The target was a bacterial phosphonoacetate hydrolase, or possibly one domain of it. Its binding site consisted mostly of strands and loops, with hydrophobic side chains lying among charged ones. The binder was a nanobody, numbered here sequentially along its chain.

Target sequence: MTDDVTKDSNGNILADGDSVTLIKDLKVKGSGGVTLKRGTLVKNIRLTGDTDEIEANVDKVRGLVLRTEFVKKA

Starting nanobody: EVQLQASGGGFVQPGGSLRLSCAASGAISEIDAMGWFRQAPGKEREFVSAITVRSPPKHYYADSVKGRFTISRDNSKNTVYLQMNSLRAEDTATYYCAWKTKAPEDVSIIYWGQGTQVTVSS

Structure prediction before any mutation:
């Protein structure tokens, strides 16, 4: 049976509205080369249908898609 | 730049069906996936379904729509379709066609088009 549950880098279950922190610096293409620093708090995440990713707004950038392997539940 | 043109919304009774279409144009080579989100009054936008633009494509569905909605893509027209069957009142929302950038780095971005209204009511 395929597990369709979104989990952070430590295996903790993620849900809409959760907060996560980045476990490494992440580069954002198309936003002027912005880097999101390790430890940045990302609030109010939204699940996508892909359990390897989440969507969130960070600072003034909307629609950012972060891979779950790079986040941990706050 | 990518432009999205969505259509196919409307009013339907519970148990009915609708098919949404979304055509992409412009810088379509930047598209990694296309799909649909929806937003009901007083609620946050939520994911509905997506399909990747690669071969073979992957299909994704929110749990609330699995088994009832089917996403498909016509590669020759850069158009995605959402077949919505067994519609329920809770499916009432504005549906937004969306696309996601390719992510050669660590992060991609989702952009949303104009919404189309779907109303399911007796």
């Amino acid at each position: 049976m395929t597990d369709d549950v979104t989990k952070d880098s430590n295996g903790n279950i993620l849900a809409d509205g959760d907060s996560v922190t980045l476990i490494k610096d992440l580069k954002v293409k198309g936003s002027g080369g912005v880097t999101l620093k390790r430890g940045t708090l990302v609030k109010n995440i939204r699940l996508t249908g892909d359990t390897d990713e989440i969507e969130a707004n960070v600072d003034k950038v909307r629609g950012l898609v972060l891979r779950t392997e790079f986040v941990k539940k706050a | 730049e990518v432009q999205l043109q969505a259509s196919g919304g409307g009013f339907v009774q519970p148990g009915g069906s609708l098919r949404l279409s979304c055509a992409a144009s412009g810088a379509i080579s930047e598209i990694d996936a296309m799909g649909w989100f929806r937003q009901a009054p007083g609620k946050e936008r939520e994911f509905v379904s997506a399909i990747t633009v690669r071969s073979p494509p992957k299909h994704y569905y929110a749990d609330s729509v699995k088994g009832r909605f089917t996403i498909s893509r016509d590669n020759s027209k850069n158009t995605v379709y959402l077949q919505m069957n067994s519609l329920r009142a809770e499916d009432t929302a504005t549906y937004y066609c969306a696309w996601k950038t390719k992510a050669p780095e660590d992060v991609s971005i989702i952009y949303w088009g104009q919404g189309t209204q779907v109303t399911v009511s007796s």

Every structure and binding outcome below was computed, and none was measured.

In the starting model, the nanobody's CDR3 loop ran along a target strand, with binder S108 and I110 making backbone hydrogen bonds to target V65 and G63. Binder V107 lay against a hydrophobic patch that included target L26 and L64, and binder K100 formed a salt bridge with target E53. Framework residues also took part. Each mutant was made from, and compared with, the best design so far, called the working design.

## Mutant 1: A103E/D106R

In CDR3, A103 had no steady contact with the target, while D106 rested against target L26 and F70. Bearing A103E/D106R, the binder was predicted to bind less strongly, and the starting design was kept. E103 touched target K29, but R106 brought its positive charge near that same lysine. Repulsion may have contributed, although the two mutations were not separated.

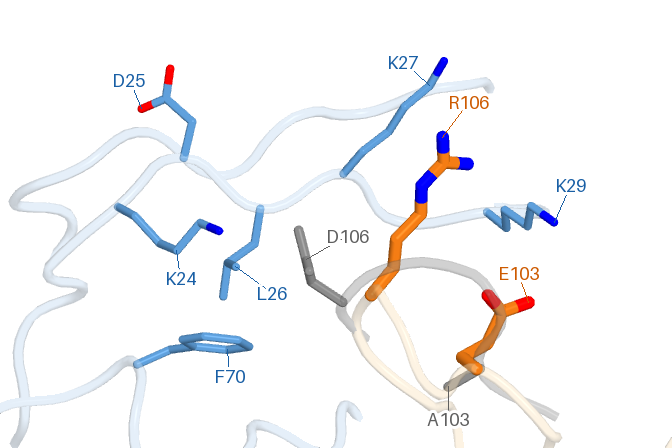
A103E/D106R near target L26, K29 and F70, with old side chains in gray, new ones in orange and target residues in blue. These views use one predicted model apiece and draw its polar contacts as dashes; the text goes by what most predictions agree on, which may be fewer bonds.

## Mutant 2: D106E/S108G

This mutant lengthened the acid beside target L26 and F70 and removed the side chain of S108, whose backbone bonded to target V65. On a quick computational pass, D106E/S108G seemed to hurt binding and was dropped. E106 traded its packing for a hydrogen bond to the backbone of target K27. G108 kept the strand bond, but glycine's flexibility may have made that pairing more costly.

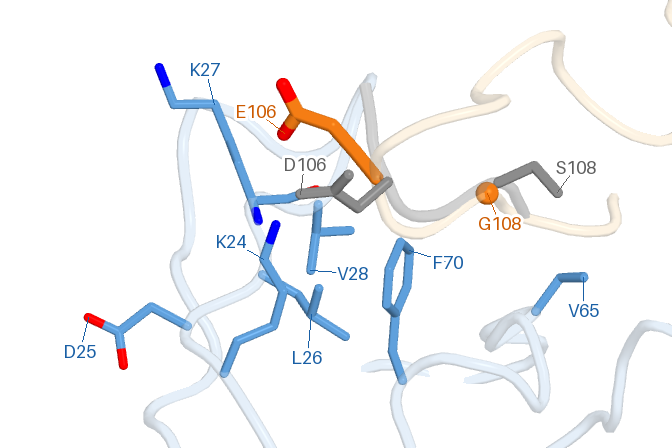
D106E/S108G beside target L26, K27, V65 and F70.

## Mutant 3: I109T

CDR3 residue I109 only grazed the target, around V28, K29, S31 and R62 to L64. I109T was expected to leave binding about as it was, so the working design stayed the same. The smaller, more polar threonine still brushed target R62 to L64, suggesting that isoleucine had contributed little there.

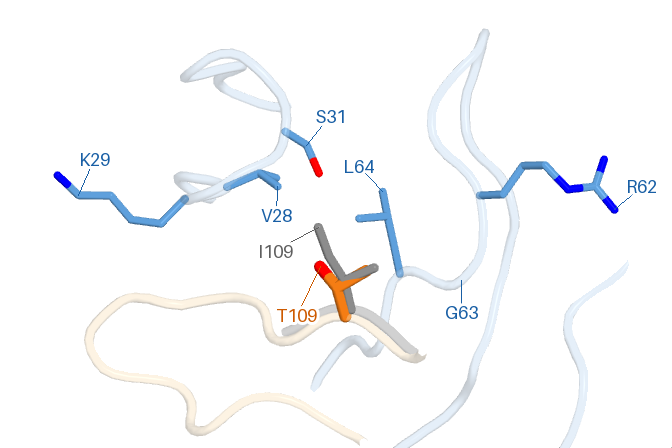
I109T near target V28, K29 and R62 to L64.

## Mutant 4: S108A/I109Y

Here S108, paired with target V65, lost its hydroxyl, and the loosely placed I109 became aromatic. With S108A/I109Y, the complex was predicted to form more readily, and this became the working design.

A108 kept the backbone bond and also nestled against target V65. Y109 lay against target K29, V61 and L64 and hydrogen-bonded to the K29 backbone, while binder V107 lost touch with target L66. Tyrosine offers a broad ring tipped with a hydroxyl, so it plausibly filled space that isoleucine had left open, though either mutation could have supplied the gain.

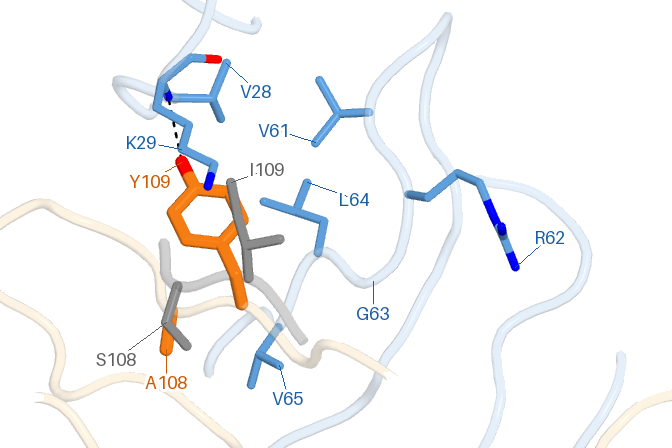
S108A/I109Y among target K29, V61, L64 and V65.

## Mutant 5: I28T/D106R

Binder I28, in CDR1, had no steady target contact, and D106 now touched target L26 and bonded to the K27 backbone. The prediction suggested that I28T/D106R might make the binder far less potent, and the pair was discarded. No reliable placement on the target emerged. Arginine could not accept a hydrogen bond as aspartate can, but the contacts did not explain so large a loss.

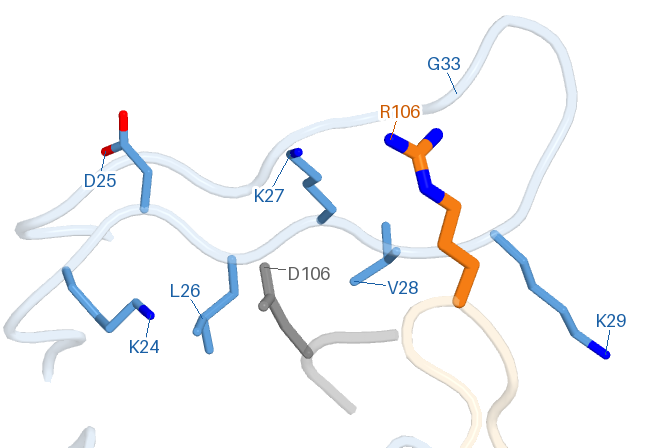
D106R laid onto the earlier design's pose, near target K24, L26, K27 and K29.

## Mutant 6: A108G/I110R

Both positions paired with the target strand: A108 at V65, and I110 at G63, with its side chain against target E55 and V65. Bearing A108G/I110R, the binder was predicted to bind far less strongly, so neither mutation was kept. The complex could not be modelled with confidence. Arginine might seem a good partner for target E55, but the pair probably sacrificed hydrophobic contact with V65 while loosening the backbone.

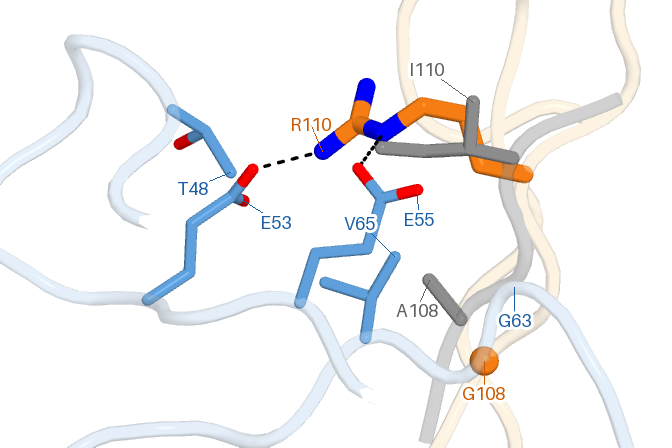
A108G/I110R near target E53, E55, G63 and V65.

## Mutant 7: A108W/I110V

The same residues, both touching target V65, were changed in size, with 108 growing and 110 shrinking. At first look, A108W/I110V seemed to hurt predicted binding badly, and it was set aside. There was no dependable bound structure to inspect. Tryptophan may have been too bulky where the backbones met, and valine may have covered less of the target.

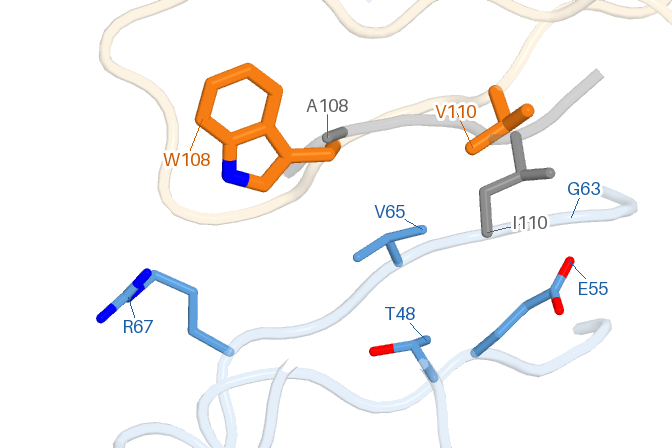
A108W/I110V near target E55, G63, V65 and R67.

## Mutant 8: V107Q/I110Q

Glutamine replaced both V107, which sat against target L26 and L64, and I110, which sat against target E55 and V65. V107Q/I110Q was expected to weaken binding greatly and was not carried forward. The binding arrangement became uncertain. Polar amides are costly to bury without hydrogen-bond partners, so they probably suited these largely hydrophobic spots poorly.

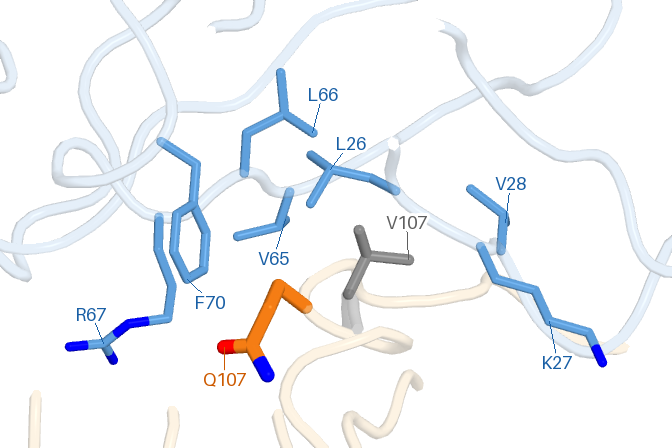
V107Q beside target L26, V28, L66 and F70.

## Mutant 9: I110L/Y111F

These CDR3 changes were conservative, affecting I110, against target E55 and V65, and Y111, which had no steady target contact. With I110L/Y111F, the complex was predicted to form less readily, and the working design stood.

L110 kept the bond to target G63 and the contact with E55, but both it and binder A108 lost their packing against target V65. Binder V107 regained target L66, and F111 made no lasting contact. Isoleucine branches closer to the backbone than leucine and favors strands, which may explain a better fit, though Y111F could also have mattered.

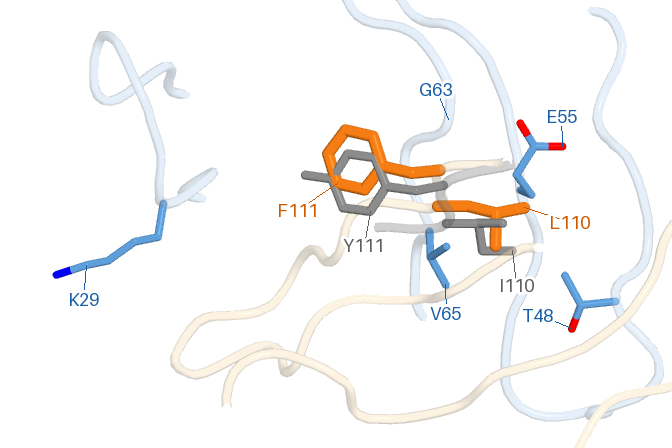
I110L/Y111F near target E55, G63 and V65.

## Mutant 10: P104E/D106R

In the working design, CDR3 residue P104 had no steady target contact, while D106 met target L26 and the K27 backbone. The models indicated that P104E/D106R might make the binder more potent, and it became the new working design.

E104 lay against target K29 and formed a salt bridge with it. R106 rested on target F70, although near the like charge of target K24. Since D106R had also appeared in two mutants predicted to bind less well, its effect probably depended on its neighbors. The new acid may have offset its charge, but neither mutation was tested alone.

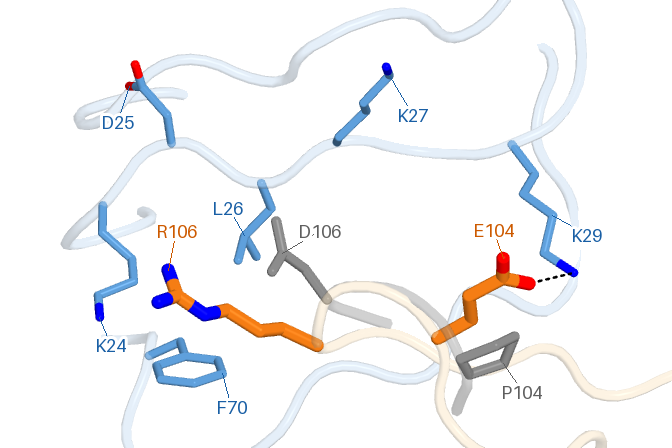
P104E/D106R near target K24, K29 and F70.

## Mutant 11: A108F/I110E

This pair put a ring at A108 and an acid at I110, the residues flanking target V65. Bearing A108F/I110E, the binder was predicted to bind much less strongly, and the mutant was dropped. No trustworthy complex was obtained. Phenylalanine may have crowded the paired strands, while glutamate would have replaced a hydrophobic contact with a negative charge beside target E55.

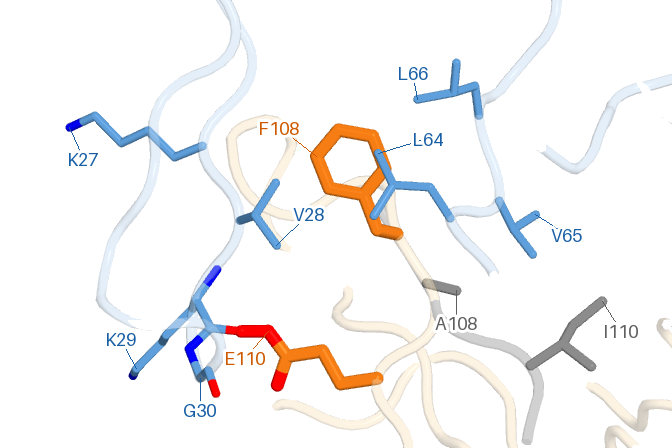
A108F/I110E with target V28, L64, V65 and L66.

## Mutant 12: A108G/I110R

These mutations were revisited with E104 and R106 in place, while A108 and I110 still bonded to target V65 and G63. A fresh computational pass suggested that A108G/I110R hurt binding severely, and it was again discarded. The binder once more lacked a convincing placement, so the changes earlier in the loop apparently could not compensate for disturbing this stretch.

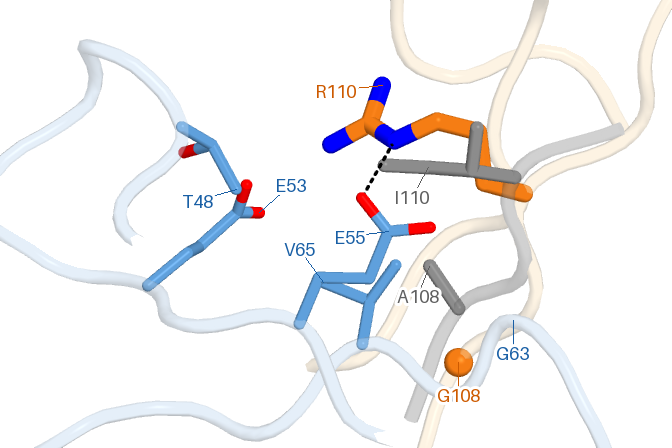
A108G/I110R beside target E55, G63 and V65.

## Mutant 13: V107L/Y109T

V107 touched target L26 and L64, while Y109 lay against target V28, K29, V61 and L64 and bonded to the K29 backbone. V107L/Y109T was expected to weaken binding sharply and was not kept.

L107 reached target L26, K27, V28 and L66 but left L64, and T109 merely skimmed target R62 to V65. Threonine had been a neutral replacement for isoleucine, but here it removed the ring's packing and the hydrogen bond, a likely cause of at least part of the loss.

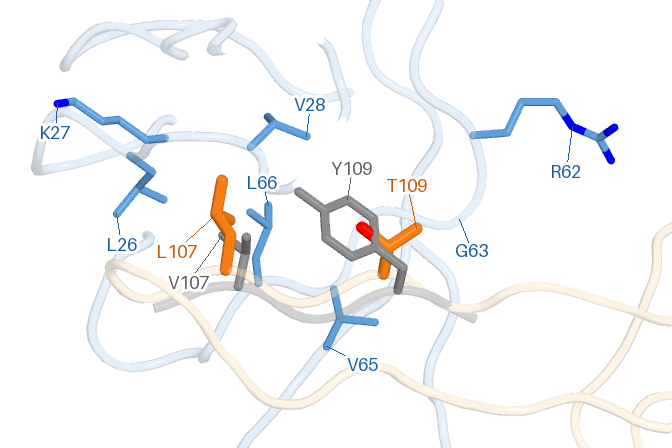
V107L/Y109T among target L26, V28, R62 and L66.

## Mutant 14: R106I/Y109I

Isoleucine replaced both R106, near target F70 and K24, and Y109, against target K29, V61 and L64. With R106I/Y109I, the complex was predicted to form far less readily, leaving the working design unchanged. The model gave no credible bound arrangement. Any relief of repulsion from target K24 was perhaps outweighed by the loss of tyrosine's reach or arginine's contact with F70.

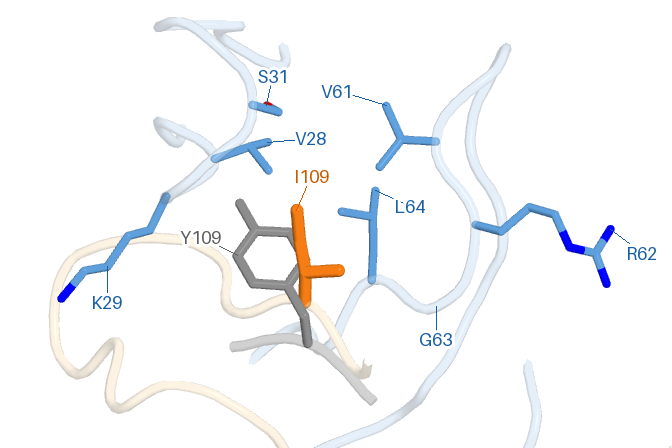
Y109I near target V28, K29, V61 and L64.

## Mutant 15: A103E

A103, which still had no steady target contact, was now mutated on its own. Predictions suggested that A103E might make the binder more potent, and it joined the working design. E103 formed a salt bridge with target R67, the likely source of the gain. In the first mutant it had touched target K29 instead, so the surrounding loop seemed to decide which partner it found.

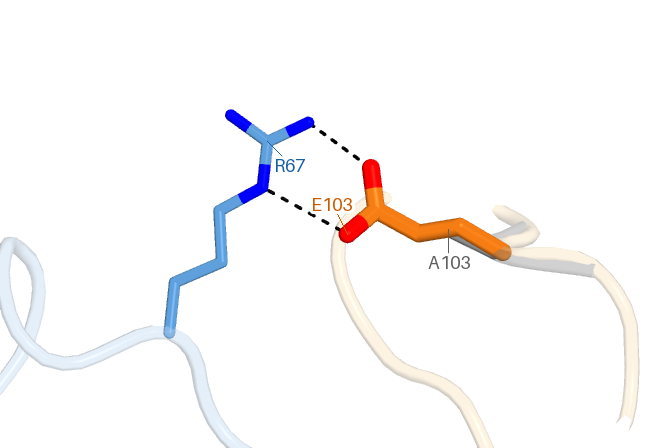
A103E beside target R67.

## Mutant 16: A108I

A108 bonded to the backbone of target V65 and rested its methyl group against that residue. Bearing A108I, the binder was predicted to bind far less strongly, so alanine was retained. No reliable complex could be modelled. This single mutation pointed to a size limit at 108, consistent with the tryptophan and phenylalanine mutants.

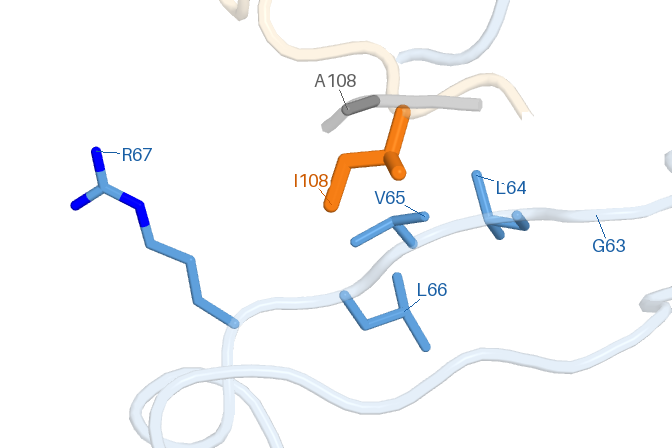
A108I laid onto the earlier design's pose, beside target L64, V65 and L66.

## What the predictions favored

The best design was mutant 15, carrying A103E/P104E/D106R/S108A/I109Y. It was predicted to bind far better than the starting nanobody, with a confidently modelled interface.

Final nanobody: EVQLQASGGGFVQPGGSLRLSCAASGAISEIDAMGWFRQAPGKEREFVSAITVRSPPKHYYADSVKGRFTISRDNSKNTVYLQMNSLRAEDTATYYCAWKTKEEERVAYIYWGQGTQVTVSS

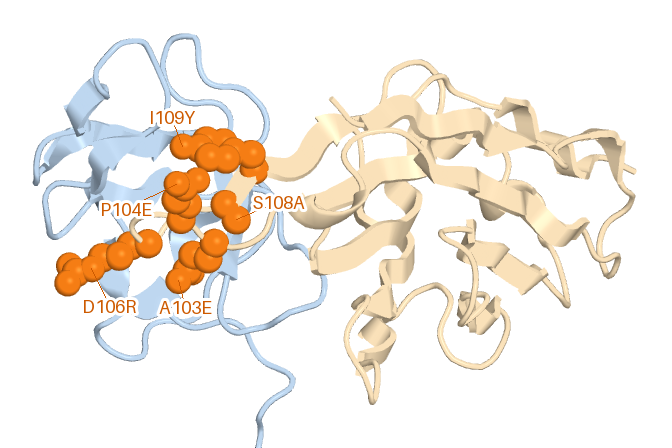
The whole final complex, with the target in pale blue, the binder in pale orange and the side chains that differ from the start as orange spheres.

The predictions favored a CDR3 that paired with the target strand at G63 and V65 and covered the hydrophobic surface nearby. That meant a small alanine at binder 108, isoleucine at 110, valine at 107 against target L26 and L64, and tyrosine at 109 reaching target K29 and V61.

Around this core, the models favored complementary charges, with binder E103 meeting target R67 and binder K100 meeting target E53. E104 and R106 were supported only as a pair, and the salt bridge from E104 to target K29 did not persist in the final model. The unmutated framework completed the interface: F47 and Y60 lay along target T48 to D50, E44 touched target R46, and R45 and W112 met target E55.

The changes to avoid, according to the predictions, were bulk at binder 108 and, on the evidence of paired mutations, glycine at 108, polar or charged residues at 107 or 110, even close substitutes for I110, and smaller side chains in place of Y109.